The target is a bacterial transcriptional regulator of the AraC family, a group of DNA-binding proteins that control gene expression; the chain modelled here may be only one domain of it.

Target sequence: MSVIESMVVDECVVNEPRVAIPRPEVHLVIGGGPSANRGLDIHVLGARRYVTRKTIRKGQWTVFARLQLGTAAAVLGMPASAVASHAVPVEDVWGAGEAQALYDQLATAASPDNAARILARVIAARRLTDCLLGDHSLLVREAAKKLPGANVCEVATHLGISERHLRRVFIETVGMSPKVLSRLMRFSRATDLARADRRTNWASIAAETGFYDQAHLIEEFRNFTGVTPDAFIHELSRSLGQRRPDPGMAPLSLATD

The binder is a 63-residue miniprotein of three helices followed by a short two-stranded segment.

Starting design: MTEAEIRRFPPDTQALVRKAARRGIDLTPAQADSLSDHLPPLGQEDTRRGRSYVMVRGKLVQL

Structure prediction before any mutation:
Amino acid sequence: MSVIESMVVDECVVNEPRVAIPRPEVHLVIGGGPSANRGLDIHVLGARRYVTRKTIRKGQWTVFARLQLGTAAAVLGMPASAVASHAVPVEDVWGAGEAQALYDQLATAASPDNAARILARVIAARRLTDCLLGDHSLLVREAAKKLPGANVCEVATHLGISERHLRRVFIETVGMSPKVLSRLMRFSRATDLARADRRTNWASIAAETGFYDQAHLIEEFRNFTGVTPDAFIHELSRSLGQRRPDPGMAPLSLATD
Amino acid sequence: MTEAEIRRFPPDTQALVRKAARRGIDLTPAQADSLSDHLPPLGQEDTRRGRSYVMVRGKLVQL
Repeated sequence: MSVIESMVVDECVVNEPRVAIPRPEVHLVIGGGPSANRGLDIHVLGARRYVTRKTIRKGQWTVFARLQLGTAAAVLGMPASAVASHAVPVEDVWGAGEAQALYDQLATAASPDNAARILARVIAARRLTDCLLGDHSLLVREAAKKLPGANVCEVATHLGISERHLRRVFIETVGMSPKVLSRLMRFSRATDLARADRRTNWASIAAETGFYDQAHLIEEFRNFTGVTPDAFIHELSRSLGQRRPDPGMAPLSLATD
Repeated sequence: MTEAEIRRFPPDTQALVRKAARRGIDLTPAQADSLSDHLPPLGQEDTRRGRSYVMVRGKLVQL
């Protein structure tokens, strides 16, 4: 069974700003630069509640391995809360010996794609040595499915456990509380809908995704991103992926609070 | 993924999901989220080169 949700290899061809969307999933990340074999960086990126903004330089490449929600503690050998909101060098997670072994293997990688395959094998081997994962990982994923449509109390009741127990499992295996995850999922859904629809109507998106109203949605976007919803979607269209800007959409939508 | 689920993603992500389905790879919403975080900007695909992978039967498969 794989604990890897997906992997991405990203190579920067032109200097550009990047926006790292806040995600509850833990990642293992390999970064390389112009001198790939000497410039390698391997870190664990814990659960994030806030946007990160940085400029990526031409020639830099990155491998992201996103772990399935609730599996990080087993892969890392420590609670997910220990890495939450941080980028932690892999030697601080797995120890100097295992980190050096990984660096040695990566030194033989002919390409970022080969580095991705090496990382995938290393992650898979750690999953096999920790057979205690199952129950908490499944509990978290089942809870996550229900959180968009229910409060934390209702979810805990449905799962047959106390809210305190559910919170403890979430801190250990995700690195954030069920309430914080619920808020982040709502924010992520709103972001996805706005990116999918040329004619964004934030009041409609708020209603569809479970915000109290448009003002609540705007407040949450400011909490997670530091900017308004329109400004954030514009930022993403320059950073992440294909957007089809409406030719009639005014640039001033970026200044909307 | 159902068609209703697919439509909630940006157009590039929808295309990726449908491309994978034609190859017999049924991406989950979580996988689609992960992959869409890294797709290049529209009309600027030459500003970066991205490759996406998922595990299929224990092997890392490029999409």

In the starting model, the binder lies against the target's N-terminal strand. Its first strand pairs with that strand through backbone hydrogen bonds from Arg51 to the target's Val9 and from Tyr53 to the target's Met7. Its third helix runs alongside, over the target's Glu5, Ser6, Val8, Phe64 and Arg66. Near the binder's N-terminus, Arg8 and Pro10 meet a target helix at Leu193 and Arg195, while Leu60, on the second strand, rests on the target's Met7, Ala116 and Arg117. All structures and all verdicts on binding below are computed estimates of interface quality, and no experiment supports them.

The first mutant carries p.Asp33Ser and p.Glu45Gln. Asp33, on the third helix, forms a salt bridge with the target's Arg23 but also sits near the target's Asp192, which has the same charge. Glu45 is in a loop and has no steady contact with the target. Predicted binding is stronger, and this double mutant becomes the current lead. Ser33 has only loose contact with Arg23 and Asp192, while the binder's Phe9 now packs against Asp192. Relief of the repulsion between two acids may outweigh the lost salt bridge, although p.Glu45Gln is not tested separately.

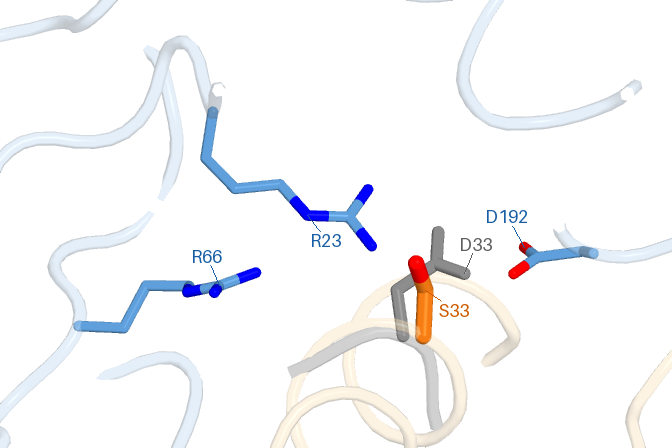
Close-up of p.Asp33Ser, with the old side chain in gray, the new one in orange and the target's Arg23, Arg66 and Asp192 in blue. The close-ups each come from a single predicted structure, whose polar contacts are dashed; some don't hold up in repeat predictions, and the text doesn't count them.

The next mutant adds p.Ser36Glu and p.Arg51Lys to the current lead. Ser36, on the third helix, hydrogen-bonds to the target's Arg195 through both its backbone and its side chain. Arg51, on the first strand, pairs with Val9, packs on Val9 and Asp113, and forms salt bridges with the target's Glu11 and Asp113. Predicted binding is much weaker, and the current lead stands. Glu36 gains a salt bridge with Arg195 but lies close to the like-charged Asp192. Lys51 keeps the strand pairing and the Asp113 salt bridge, yet loses Glu11 and the packing on Val9. Arg8 also gives up its contacts with the target's Leu193 and Glu208. The new acid beside Asp192 and the loss of the Glu11 salt bridge are both plausible causes, and the pair cannot be separated.

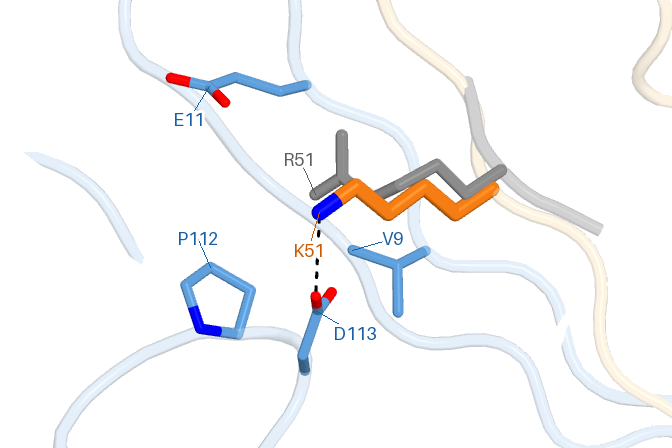
Close-up of p.Arg51Lys beside the target's Val9, Glu11, Pro112 and Asp113.

Another mutant combines p.His38Phe with p.Thr47Ser. His38, near the end of the third helix, packs on the target's Val8 and Phe64; Thr47, in the following loop, has slight contact with the target's Val13. Here predicted binding is weaker than for the current lead, which is retained. The binder shifts on the target. Phe38 still packs on Phe64 but no longer on Val8, and Ser47 sits much as Thr47 did. Phe9 loses Asp192, Gln31 loses its side-chain hydrogen bond to the backbone of Glu5, and Arg49 loses Val13. These losses fit the result, but the contacts do not show which substitution causes the shift.

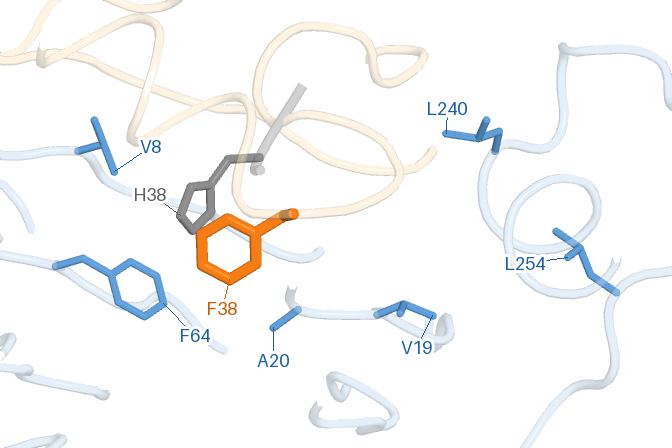
Close-up of p.His38Phe, with the target's Val8, Val19, Ala20, Phe64, Leu240 and Leu254.

The mutant with p.Pro41Leu and p.Leu60Met changes two separate edges of the interface. Pro41, in the loop after the third helix, only brushes the target's Ser237. Leu60 packs on Met7, Ala116 and Arg117, and its backbone hydrogen-bonds to Arg117. Predicted binding drops by a large margin, so the current lead does not change. Leu41 now packs on the target's Leu240, and Met60 keeps all three packing partners but not the backbone hydrogen bond. The binder again shifts, and Phe9 and Gln31 lose contacts with Asp192 and Glu5. The added greasy contact at Leu240 evidently does not compensate, though neither substitution can be blamed alone.

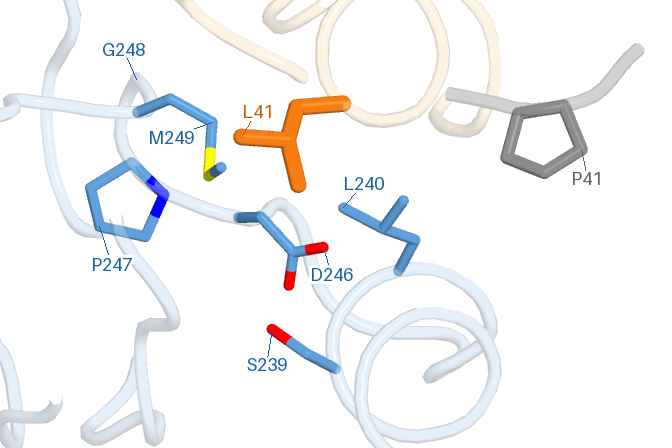
Close-up of p.Pro41Leu, with the old binder laid onto the new pose and the target's Ser239, Leu240, Asp246, Pro247, Gly248 and Met249 shown.

In the next mutant, p.His38Phe returns, this time with p.Gly50Leu. His38 packs on Val8 and Phe64 as before, and Gly50, at the start of the first strand, lightly touches the target's Val9 and Asp10. Stronger predicted binding makes this mutant the current lead. Phe38 holds both Val8 and Phe64, while Leu50 packs on Val8 and Asp10. Gln31 gains a backbone hydrogen bond to Glu5, and Arg49 loses its packing on Val13. More nonpolar surface around Val8 is the likely benefit. Since p.His38Phe accompanies a weaker result in its earlier pairing, its effect seems to depend on its partners.

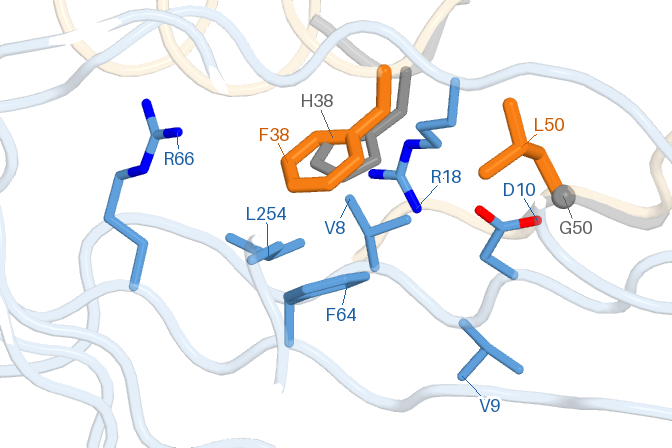
Close-up of p.His38Phe and p.Gly50Leu, with the target's Val8, Val9, Asp10, Arg18, Phe64, Arg66 and Leu254.

A triple mutant then tests p.Arg8Pro, p.Arg48Asn and p.Val54Ile. Arg8, on the first helix, packs on Leu193 and forms a salt bridge with Glu208, despite lying near the target's Arg189. Arg48, in the loop before the first strand, forms a salt bridge with Asp10 but is close to the target's Arg18. Val54 has light contact with Glu5 and Ser6. The prediction is weaker binding, and the current lead is kept. Pro8 and Asn48 make only loose contacts, Ile54 adds nothing firm, and Gln31 loses its side-chain hydrogen bond to the backbone of Glu5. Loss of two salt bridges to target acids is a reasonable explanation for the combined result.

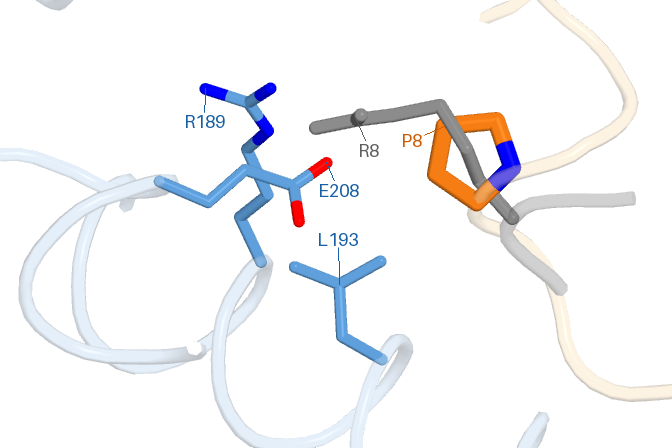
Close-up of p.Arg8Pro near the target's Arg189, Leu193 and Glu208.

The following mutant carries p.Ala30Arg, p.Phe38Leu and p.Val54Leu. Ala30, on the third helix, lies loosely against Glu5; Phe38 packs on Val8 and Phe64; Val54 lightly touches Glu5 and Ser6. Predicted binding becomes much weaker, leaving the current lead in place. Arg30 gains a salt bridge with Glu5 and Leu54 packs on Ser6, but Leu38 reaches only Val8, and Gln31 loses its packing and both hydrogen bonds at Glu5. The new charge pair probably costs more than it brings by displacing Gln31, while the smaller Leu38 gives up Phe64. The three effects remain entangled.

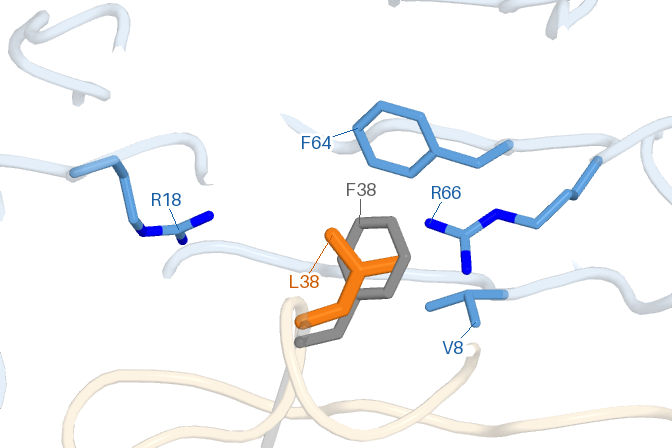
Close-up of p.Phe38Leu, with the target's Val8, Arg18, Phe64 and Arg66.

One mutant tests p.Thr47Ser alone. In the current lead, Thr47 pairs with Val13 through the backbone, packs on Val14 and Leu240, and hydrogen-bonds to Glu16. Predicted binding is essentially unchanged, and the current lead is not replaced. Ser47 has no steady contact with the target, while Phe38 gains packing on the target's Pro247. The contacts at position 47 therefore appear to contribute little to the prediction.

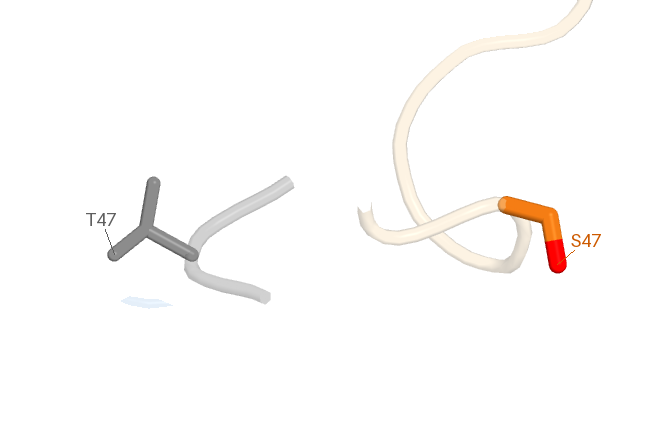
Close-up of p.Thr47Ser, with the old binder laid onto the new pose and no target residue close enough to be drawn.

The single substitution p.Leu35Phe comes next. Leu35, on the face of the third helix that meets the target, packs on Ser6. Predicted binding is stronger, and the mutant becomes the current lead. Phe35 covers Val8 as well as Ser6, and Tyr53 and Arg49 gain packing on Val9 and Val13. These gains come despite the loss of Gln31's backbone hydrogen bond to Glu5 and Ser34's hydrogen bond to Arg66. The larger aromatic side chain probably helps by covering more nonpolar surface.

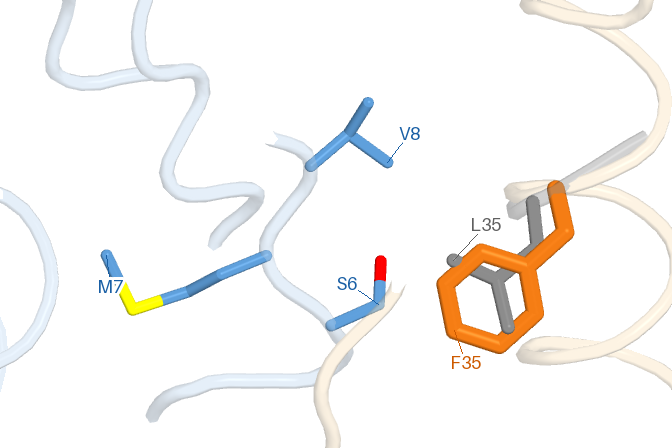
Close-up of p.Leu35Phe against the target's Ser6, Met7 and Val8.

Position 47 is revisited in a mutant with p.Thr47Ser and p.Ser52Glu. Thr47 pairs with Val13, packs on Val14 and hydrogen-bonds to Glu16; Ser52, on the first strand, has slight contact with Met7 and Val8. Again there is no real change in predicted binding, and the current lead carries on. Ser47 keeps the pairing and the Glu16 hydrogen bond but loses Val14. Glu52 only grazes Met7, so its charge finds no evident partner. Pro10 and Pro41 lose packing on Asp192 and Ser239, apparently at little cost.

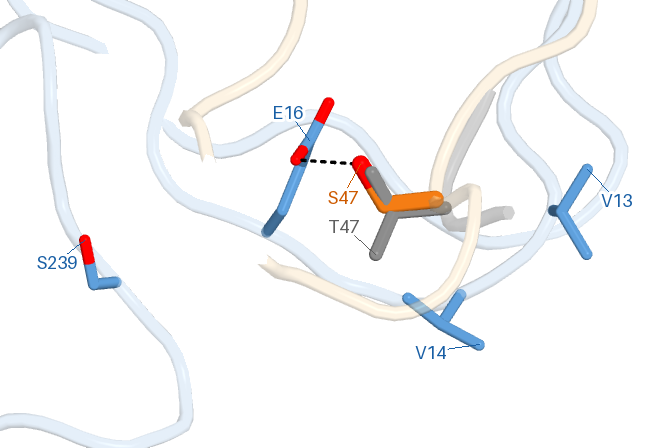
Close-up of p.Thr47Ser, with the target's Val13, Val14, Glu16 and Ser239.

The next mutant pairs p.Phe38Leu with p.Leu42Pro. Phe38 packs on Val8 and Phe64, whereas Leu42, in a loop, has no steady target contact. Binding is predicted to be weaker, and the current lead remains. Leu38 keeps Val8 but loses Phe64, and Pro42 still touches nothing. Leu50 gains packing on Val8, while Arg48 loses a salt bridge with Glu16 and Arg49 loses Val13. The smaller, nonaromatic side chain at position 38 is a likely contributor, although p.Leu42Pro may also disturb the loop.

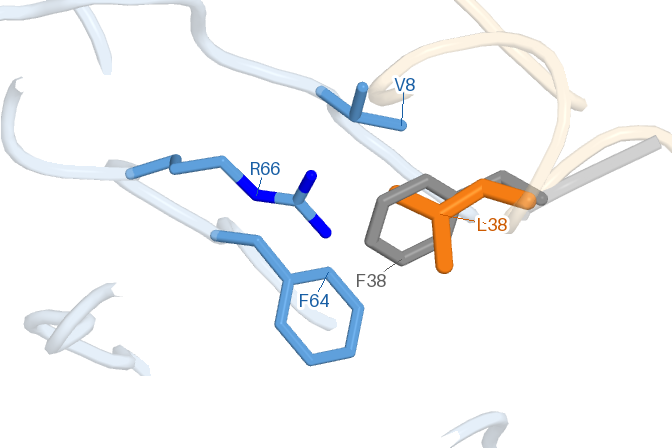
Close-up of p.Phe38Leu, with the target's Val8, Phe64 and Arg66.

A further triple mutant carries p.Asp12Ser, p.Ala21Arg and p.Thr47Ser. Asp12 and Ala21 are on the second helix, away from steady target contact; Thr47 pairs with Val13, packs on Val14 and hydrogen-bonds to Glu16. Predicted binding is stronger, and this mutant takes over as the current lead. None of the three new side chains has a steady contact. Elsewhere, Ala30 packs on Glu5, Ser34 hydrogen-bonds to Arg66 and Arg49 forms a salt bridge with Glu16, while Arg48 loses its salt bridge with Asp10. The contacts do not explain how the substitutions produce the gain, and p.Thr47Ser alone is neutral in an earlier lead.

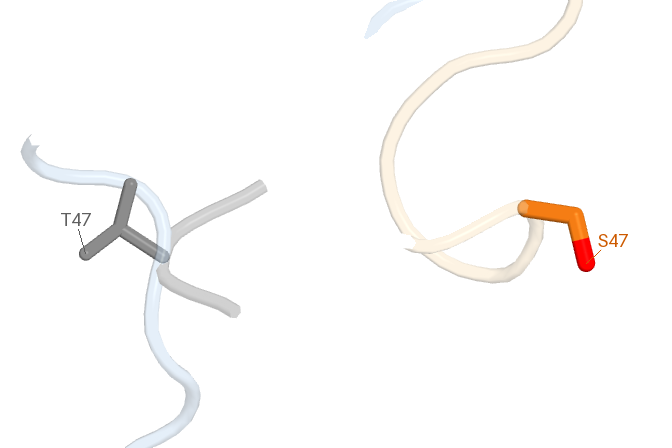
Close-up of p.Thr47Ser, with the old binder laid onto the new pose and no target residue near enough to be drawn.

The mutant with p.Arg7Ser and p.Phe35Trp returns to the third helix. Arg7, on the first helix, just reaches the target's Ala196, and Phe35 packs on Ser6 and Val8. Weaker predicted binding leaves the current lead unchanged. Ser7 still only grazes Ala196, and Trp35 packs on Ser6 but not Val8. Arg49 gains a salt bridge with Asp10 yet loses Val13. The bulkier tryptophan seems to fit less well over Val8, with a contribution from p.Arg7Ser not excluded.

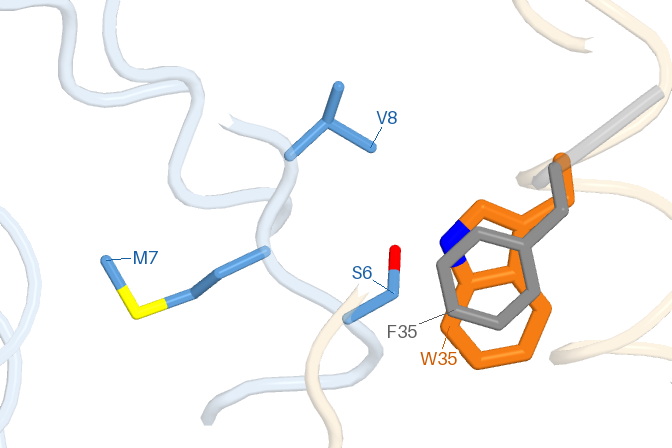
Close-up of p.Phe35Trp against the target's Ser6, Met7 and Val8.

Next, p.Phe38Met is combined with p.Gln44Phe. Phe38 packs on Val8 and Phe64, and its backbone hydrogen-bonds to the target's Arg243; Gln44, in a loop, lightly touches Gly241. The mutant is predicted to bind more weakly than the current lead, which stays. Met38 retains Val8 and Phe64 and adds Asp10, but the backbone hydrogen bond disappears. Phe44 has only loose contact with Gly241, Gln242 and Arg243, and Arg49 loses its salt bridge with Glu16. Loss of the aromatic ring at position 38 may matter, as may a poorly buried phenylalanine at position 44.

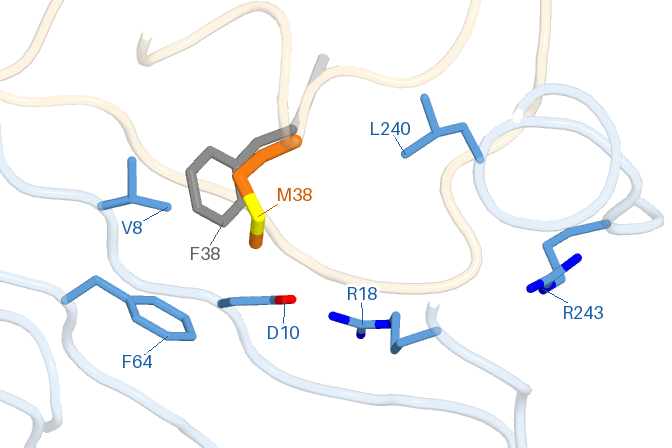
Close-up of p.Phe38Met, with the target's Val8, Asp10, Arg18, Phe64, Leu240 and Arg243.

The last mutant contains p.Gln31Arg and p.Arg49Ala. Gln31, on the third helix, packs on Glu5 and hydrogen-bonds to its backbone. Arg49, at the edge of the first strand, pairs with Glu11, packs on Val13 and Arg243, forms a salt bridge with Glu16 and hydrogen-bonds to the backbone of Arg243. Predicted binding is much weaker, and the current lead holds. Arg31 keeps the hydrogen bond and adds a salt bridge with Glu5, whereas Ala49 retains only the backbone pairing with Glu11. The loss of Arg49's charged side chain is the more apparent deficit, although the substitutions are not separated.

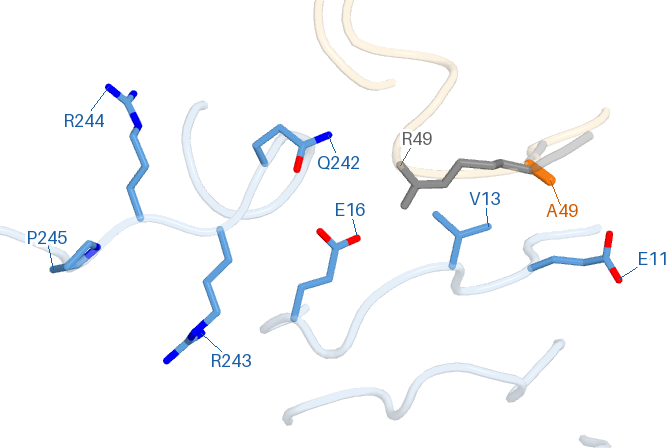
Close-up of p.Arg49Ala, with the target's Glu11, Val13, Glu16, Gln242, Arg243, Arg244 and Pro245.

The best design overall is therefore the mutant that introduces Ser12, Arg21 and Ser47 on top of Ser33, Phe35, Phe38, Gln45 and Leu50. Its predicted binding is far stronger than that of the starting design.

Final design: MTEAEIRRFPPSTQALVRKARRRGIDLTPAQASSFSDFLPPLGQQDSRRLRSYVMVRGKLVQL

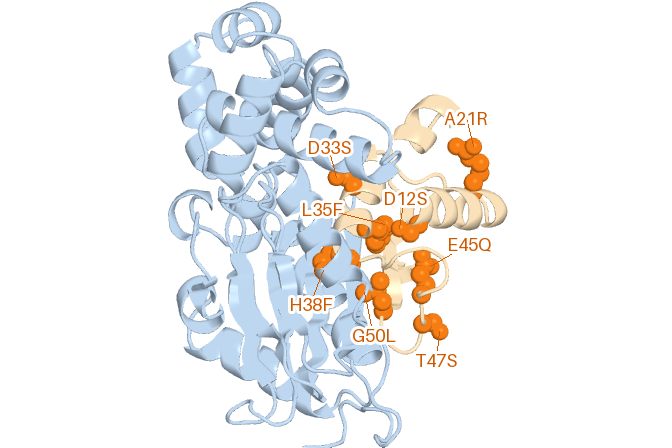
The whole final complex, with the target in pale blue, the binder in pale orange and the side chains that differ from the starting design as orange spheres.

Taken together, the predictions favor a binder that pairs with the target's N-terminal strand and covers Val8 with nonpolar side chains. Position 35 has the clearest evidence: phenylalanine improves on leucine by itself, while tryptophan appears in a weaker mutant. Phenylalanine also looks best at position 38, over Val8 and Phe64, but every test there includes another substitution, and one mutant that introduces it is weaker. Leucine at position 50 is promising on similar grounds.

Around this nonpolar center, the target's acids favor arginine. Arg51 faces Glu11 and Asp113, Arg49 faces Glu16, and Arg8 faces Glu208; mutants that replace these arginines are all weaker, though never through a single isolated substitution. Extra charge is not automatically useful: arginine at position 30 or 31 gains a salt bridge with Glu5 in mutants that are much weaker. Near Asp192, a small neutral residue at position 33 and serine at position 36 look safer than an acid. Leu60 is best left alone, since its only replacement comes in a much weaker mutant. Position 47 tolerates serine, and the gain linked to the second helix remains unexplained by contacts.